# Substitutions in an antibody against a DUF1904 protein

An arginine sits at the end of a helix in a bacterial DUF1904 domain-containing protein, with a glutamate on one side and a short loop on the other. Its long side chain offers a partner both a surface to lean on and a charged tip for hydrogen bonds. Together with a second helix, this patch is the target of an antibody Fv.

Target sequence: MPFIRFKGFESDFLHGISPVISEEFARLAEVAPEKVKLESLQVEAITNSPLSVEIYMFARDQEKHDAIASMIHHILAERGFPHTHIFFVLLSPSLYYKEGLPLQSISSSSGR

Starting antibody: VH: QITLKESGPTLVKPTQTLTLTCTVSGFSPTNQTDHWIRQPPGKALEWLGVIYHNGIIKYNAAFMSRLTITKDNSKNQVVLTMNNMDPVDTATYYCARDTPSTFKFEYWGQGTLVTVSS VL: DIQMTQSPSSLSASVGDRVTITCKASQDVYNFLAWYQQKPGKAPKLLIYDASKRHTGVPDRFSGSGYGTDFTFTISSLQPEDIATYFCQQALSPPLTFGQGTKLEIK

In silico complex, binder last:
Amino acid sequence: MPFIRFKGFESDFLHGISPVISEEFARLAEVAPEKVKLESLQVEAITNSPLSVEIYMFARDQEKHDAIASMIHHILAERGFPHTHIFFVLLSPSLYYKEGLPLQSISSSSGR
Amino acid sequence: QITLKESGPTLVKPTQTLTLTCTVSGFSPTNQTDHWIRQPPGKALEWLGVIYHNGIIKYNAAFMSRLTITKDNSKNQVVLTMNNMDPVDTATYYCARDTPSTFKFEYWGQGTLVTVSS
Amino acid sequence: DIQMTQSPSSLSASVGDRVTITCKASQDVYNFLAWYQQKPGKAPKLLIYDASKRHTGVPDRFSGSGYGTDFTFTISSLQPEDIATYFCQQALSPPLTFGQGTKLEIK
Repeated sequence: MPFIRFKGFESDFLHGISPVISEEFARLAEVAPEKVKLESLQVEAITNSPLSVEIYMFARDQEKHDAIASMIHHILAERGFPHTHIFFVLLSPSLYYKEGLPLQSISSSSGR
Repeated sequence: QITLKESGPTLVKPTQTLTLTCTVSGFSPTNQTDHWIRQPPGKALEWLGVIYHNGIIKYNAAFMSRLTITKDNSKNQVVLTMNNMDPVDTATYYCARDTPSTFKFEYWGQGTLVTVSS
Repeated sequence: DIQMTQSPSSLSASVGDRVTITCKASQDVYNFLAWYQQKPGKAPKLLIYDASKRHTGVPDRFSGSGYGTDFTFTISSLQPEDIATYFCQQALSPPLTFGQGTKLEIK
């Protein structure tokens, strides 16, 4: 399920770090490696917008969120991107749909 | 296509300051990451430092008290300054450009041998 | 600092032979490993990056493998023009470090 979106980075750069990002993310988040999705977003900075990484996942405890952010930060910082902003967008399994069905049903609230 | 070339003195006396210039020519975007690397005769390559596309600099801690790296994007030049040269600093000095921030060196200058002797 | 140790330090082989050089990192470098060829008086040339990917224009006889700390570089059929020193480089983190090199000679 996790989607990791890198905003404003060059695609070749992201391809170079993707194996280590995918492997370490899967280990820290305790998910199967094939479920980790890395994506590149092209952005036009209008004001003083930093480079950023958006992490879409189901919630973990704070220690795991901290470890994931620290891992991504260290890899980016060593390659010249120490000022990247990293933030989590936490999803609910009941609001994540595949083939039109939620991963976790919250029965009475599924009002269409 | 892209060519890097080191220029500067080939003979330096002990205690003097070395200044080397790496000039990039051919088609090249201005916001690239450039490194200085040296090779003492018959020995392994030694990484000296990097100047990233955004101007951030990292030095090898073993040399950092003596090194300065600067970049002039208007001239496509990266400059290495190394203070207090010693005979053990005799080496071929290379500038190199990595393939988009991956720390693999696709492009190298031809290298310049700098001899440090009295 | 991540130390890179190559084996052997020198190697002599015949044209057509399979040549294997190993590189060990003092800590996990994942697939952040490159291999270079350097001929006397010349700058290094990148052959392999990300442990196993051939750089553009590199002949198929050159290959690399490994992950973590143990890496292998192979020339499947040695050619006369392959006389050179070969070395690995970890590309994980500064200070970037290089193996001491393997001098390859042809009998």

Every structure and every effect on binding here comes from computation, not experiment. Antibody residues are marked HC (heavy chain) or LC (light chain) and numbered sequentially along each chain, while unmarked residues belong to the target. Each variant is made from the running best, initially the starting antibody, and compared with it.

## What do HC Ser101→Met and LC Tyr30→Met do together?

Predicted affinity decreases. Beforehand, HC Ser101 in CDR-H3 only grazes the target's Phe13, Arg79 and Phe81, while LC Tyr30 in CDR-L1 lies against Val20, Glu23 and Glu24 and hydrogen-bonds to Glu24. The variant cannot be placed reliably on the target. The tyrosine has more to lose, but the two effects cannot be separated.

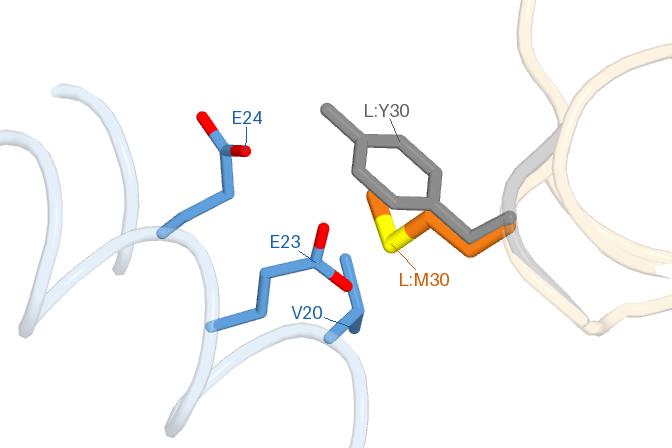
LC Tyr30→Met laid onto the earlier pose, with the old side chain gray, the new one orange, and target Val20, Glu23 and Glu24 blue. Only one of the repeated predictions is pictured each time, with dashes for its possible hydrogen bonds; the text follows the consensus of the predictions, so the two can differ.

## How does HC Phe103→Gly fare?

Computed binding goes down. This CDR-H3 phenylalanine rests on the target's Glu78 and Arg79. No dependable model of the new complex emerges, but glycine has no side chain to cover that surface and may also loosen the loop.

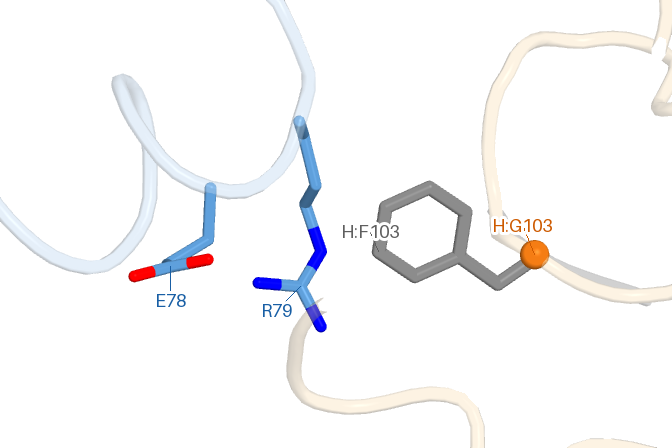
HC Phe103→Gly beside target Glu78 and Arg79.

## What happens with LC Tyr30→Val?

The variant is predicted to bind far worse, and its position on the target is uncertain. A short, branched valine probably cannot span Val20, Glu23 and Glu24 as the tyrosine does, and it has no hydroxyl to offer Glu24.

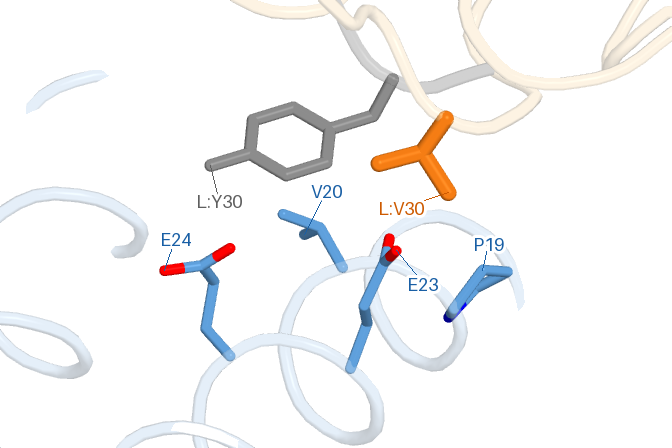
LC Tyr30→Val with target Pro19, Val20, Glu23 and Glu24.

## What about LC Phe32→Asp with LC Ser93→Lys?

Predicted affinity decreases sharply. LC Phe32 in CDR-L1 covers the target's Ile17 and Val20, whereas LC Ser93 in CDR-L3 just brushes Glu78. Putting a carboxylate against a hydrophobic patch is a plausible cost, though with two substitutions and no trustworthy pose, that remains an inference.

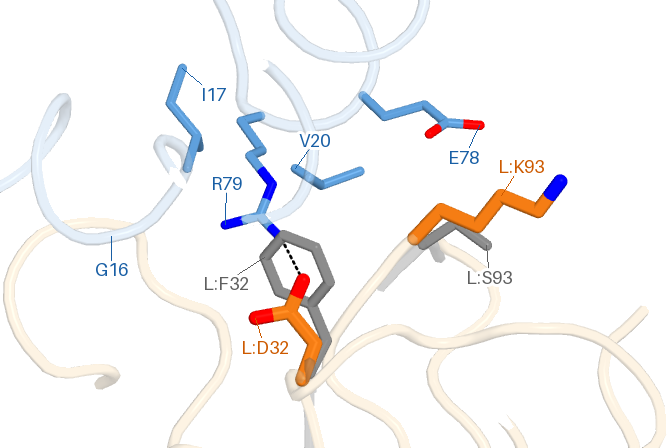
LC Phe32→Asp and LC Ser93→Lys with target Ile17, Val20, Glu78 and Arg79.

## What does HC Thr102→Asn change?

Computed binding goes up, and this variant becomes the running best. The CDR-H3 threonine hardly reaches the target's Asp12. Asparagine settles against Phe13 and hydrogen-bonds to its backbone. Its amide extends farther than threonine's hydroxyl, which likely brings the target's main chain within range.

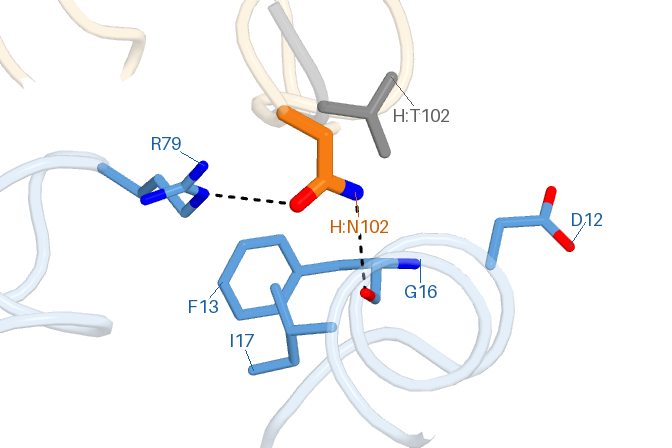
HC Thr102→Asn near target Asp12, Phe13 and Gly16.

## How does LC Asn31→Glu affect binding?

The antibody is predicted to bind worse. In the running best, this CDR-L1 asparagine only skims the target's Pro19. Glutamate makes fuller contact there, but neighbouring LC Phe32 loses its contact with Arg79. Proline offers a charge no partner, and the acidic Glu23 and Glu24 on the same helix may repel it.

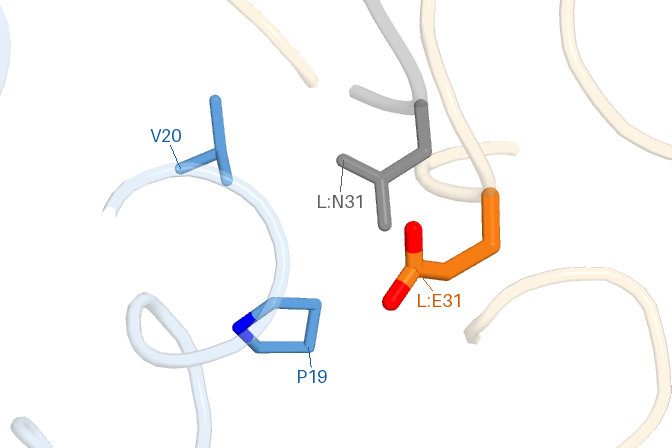
LC Asn31→Glu next to target Pro19 and Val20.

## What follows from HC Phe103→Asp?

Predicted affinity decreases. The ring's packing against Glu78 and Arg79 disappears, and the antibody adopts a different pose in which the aspartate forms salt bridges with the target's Lys35 and Lys98. An acid might seem a natural match for Arg79, but this spot appears to prefer nonpolar contact.

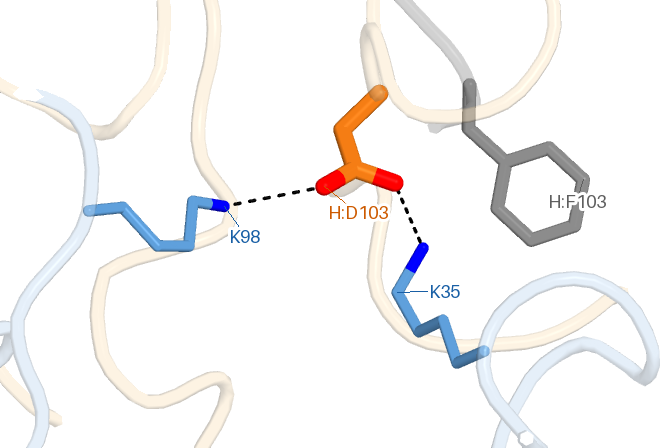
HC Phe103→Asp with target Lys35 and Lys98, the old antibody laid onto the new pose.

## What is the effect of HC Tyr52→Phe?

Predicted affinity increases, and the substitution is carried forward. Removing the hydroxyl from this CDR-H2 ring costs a hydrogen bond to the backbone of the target's Glu78, while packing against Arg79 and Gly80 survives. Elsewhere, HC Lys58 gains contact with Glu78 and HC His53 loses it with Phe81. Perhaps the hydrogen bond does not repay the cost of stripping water from the hydroxyl.

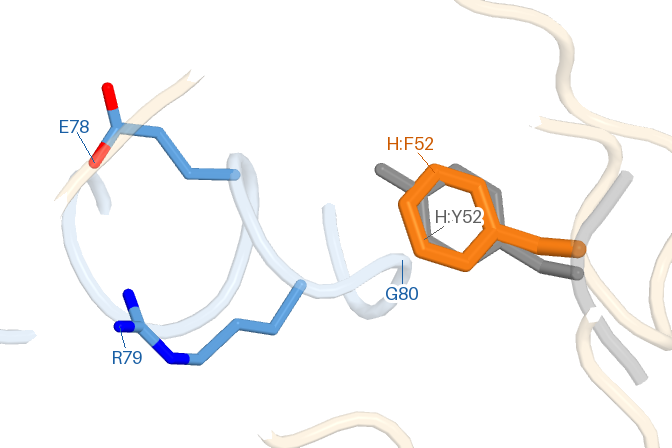
HC Tyr52→Phe with target Glu78, Arg79 and Gly80.

## How does HC Phe103→Leu compare?

This variant is predicted to bind better and takes over as the running best. Leucine leans on Arg79 just as the phenylalanine does. Around it, HC His53 regains Phe81, LC Ser93 meets Glu78, and HC Lys58 trades packing against Glu78 for a hydrogen bond to the backbone of Ala77. A smaller side chain that is still hydrophobic may let the neighbouring loops seat more comfortably.

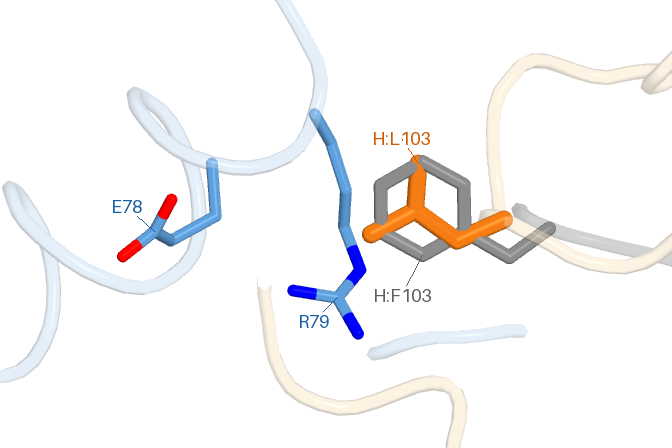
HC Phe103→Leu beside target Glu78 and Arg79.

## What comes of HC Lys58→His with HC Leu103→Gln?

Computed binding goes down steeply. HC Lys58 in CDR-H2 has a salt bridge to Glu78 as well as its bond to Ala77, whereas histidine merely rests against Glu78. Glutamine keeps the Arg79 contact with a more polar side chain, and HC His53 slips off Phe81. The lost charge pair, the added polarity or both could be responsible.

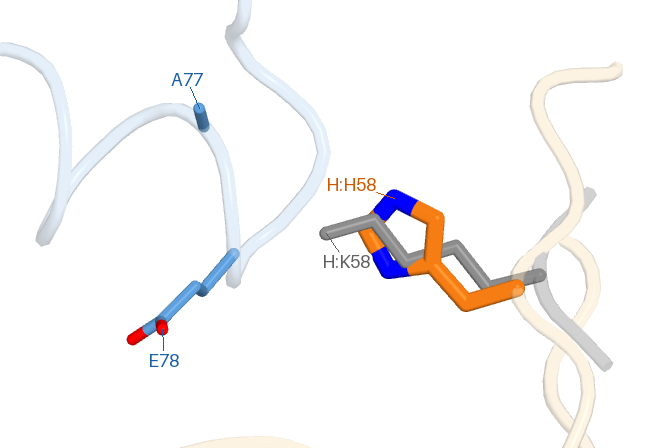
HC Lys58→His with target Ala77 and Glu78.

## How do LC Tyr30→Val and LC Asp50→Gln fare as a pair?

There is a large decrease in predicted affinity. LC Asp50 in CDR-L2 scarcely meets Gly16, while glutamine hydrogen-bonds to the backbones of His15 and Gly16. However, valine keeps only Val20 of the tyrosine's Val20 and Glu24 contacts, and HC Lys58 loses its bond to Ala77. The valine is the likelier culprit, given its earlier effect alone.

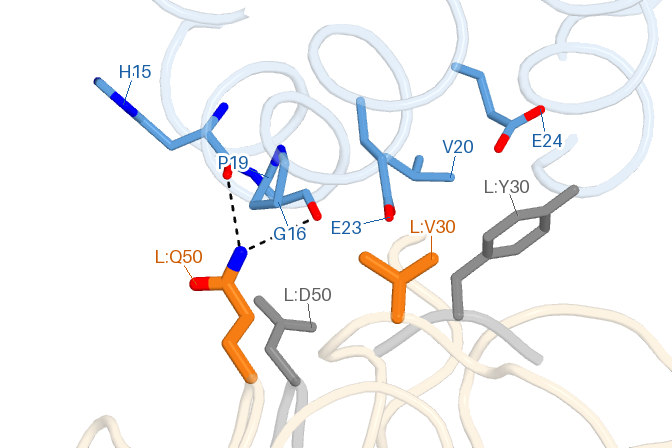
LC Tyr30→Val and LC Asp50→Gln with target His15, Gly16, Val20 and Glu24.

## What do HC Pro100→Ser and LC Ser93→Arg do?

Computed binding goes up, so both join the running best. In CDR-H3, serine keeps the proline's contact with Asp12 but not with Phe13. In CDR-L3, arginine lies against Glu78, as its predecessor does. HC Lys58 swaps its Ala77 bond for packing against Glu78. A positive charge near that glutamate may help, although no salt bridge from the arginine appears and neither substitution is tested alone.

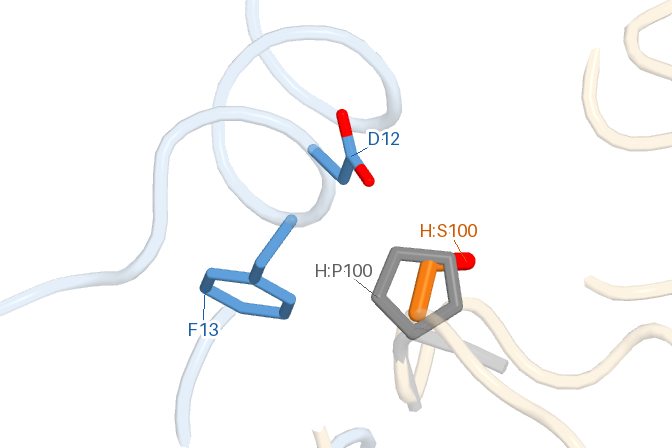
HC Pro100→Ser near target Asp12 and Phe13.

## What happens with LC Asp50→Tyr?

The variant is predicted to bind worse. Tyrosine turns the marginal contact with Gly16 into real packing, and LC Phe32 picks up Ile17, but HC Ser100 loses Asp12. The bulky ring may shift the antibody, gaining contact on one chain at the other's expense.

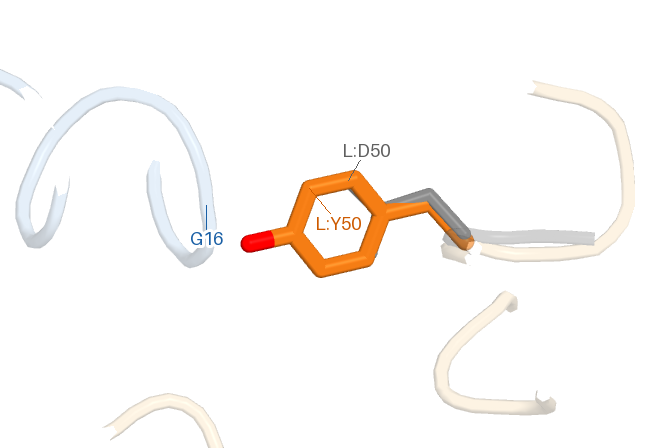
LC Asp50→Tyr beside target Gly16.

## What does LC Leu92→Tyr do?

Predicted affinity is essentially unchanged, and the running best keeps its leucine. Either residue at this CDR-L3 position hydrogen-bonds to Arg79 through its own backbone, which probably explains why the swap matters little.

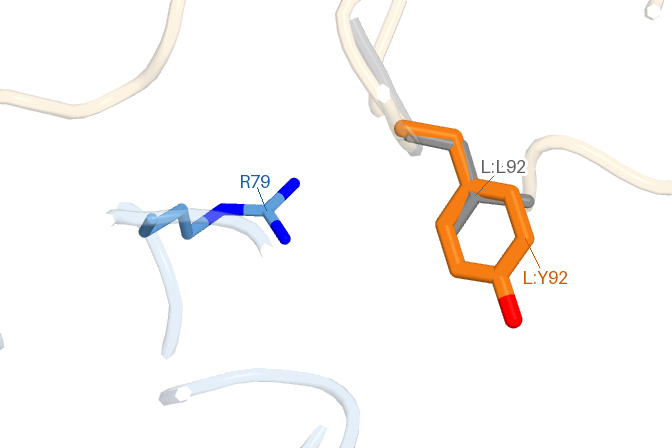
LC Leu92→Tyr with target Arg79.

## How does LC Pro94→Met affect binding?

Computed binding goes down. Methionine preserves this CDR-L3 proline's contact with Glu78 and adds a hydrogen bond to it from its own backbone. LC Tyr30 gains Glu23 and LC Phe32 gains Ile17, while HC Lys58 loses its packing against Glu78 and HC Ser100 loses Asp12. These mixed changes do not explain the result, though proline's rigidity may matter.

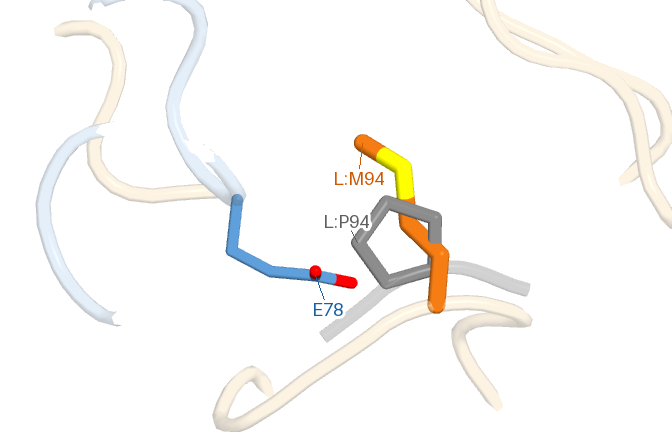
LC Pro94→Met next to target Glu78.

## What about LC Tyr30→Leu?

Predicted affinity decreases. Leucine still touches Val20 and Glu24, but the framework residue LC Tyr67 loses both its hydrogen bond and its packing with Glu23. HC Lys58 also exchanges Glu78 packing for a bond to Ala77's backbone. The aromatic ring may help align the light chain along this helix.

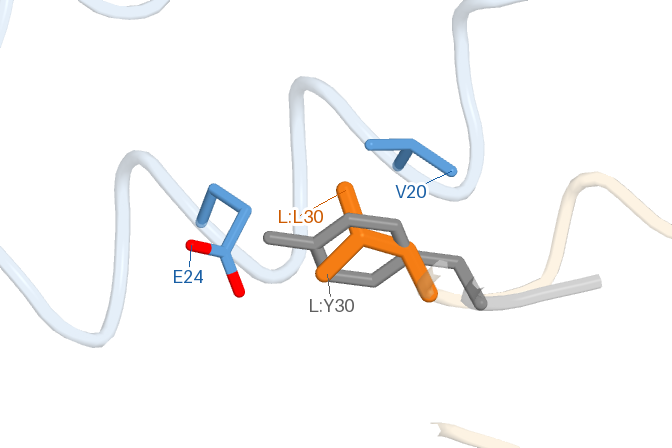
LC Tyr30→Leu with target Val20 and Glu24.

## The resulting antibody

The best design overall carries HC Tyr52→Phe, HC Pro100→Ser, HC Thr102→Asn, HC Phe103→Leu and LC Ser93→Arg. It is predicted to bind far better than the start, and its interface is modelled with confidence.

Final sequence: VH: QITLKESGPTLVKPTQTLTLTCTVSGFSPTNQTDHWIRQPPGKALEWLGVIFHNGIIKYNAAFMSRLTITKDNSKNQVVLTMNNMDPVDTATYYCARDTSSNLKFEYWGQGTLVTVSS VL: DIQMTQSPSSLSASVGDRVTITCKASQDVYNFLAWYQQKPGKAPKLLIYDASKRHTGVPDRFSGSGYGTDFTFTISSLQPEDIATYFCQQALRPPLTFGQGTKLEIK

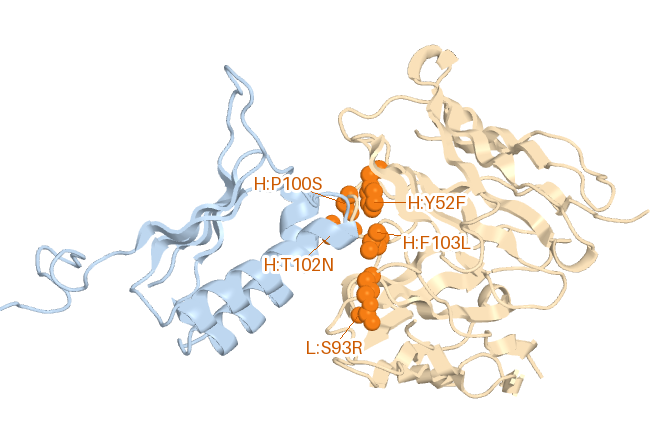
The whole final complex, with the target pale blue, the antibody pale orange and side chains that differ from the start as orange spheres.

## What this target wants

The predictions favor surrounding the target's Arg79 with hydrophobic side chains, here HC Phe52, HC Leu103 and LC Phe32, while the backbones of LC Ala91 and LC Leu92 supply its hydrogen bonds. Beside Glu78, they favor keeping LC Pro94 and appear to welcome the positive HC Lys58 and LC Arg93, though neither of those two is tested alone. HC His53, HC Asn54 and HC Ile56 hold the loop from Gly80 to Pro82.

Along the other helix, the models favor an amide at HC Asn102, which bonds to the backbones of Asp12 and Phe13, and an aromatic ring at LC Tyr30 over Val20 and Glu24, with LC Tyr67 reaching Glu23.

The predictions argue against acids at HC position 103, LC position 31 and probably LC position 32. They also disfavor glycine at HC position 103, aliphatic replacements for LC Tyr30, and tyrosine at LC position 50. An extra contact or hydrogen bond at one position does not guarantee higher predicted affinity, so each substitution is best judged across the whole interface.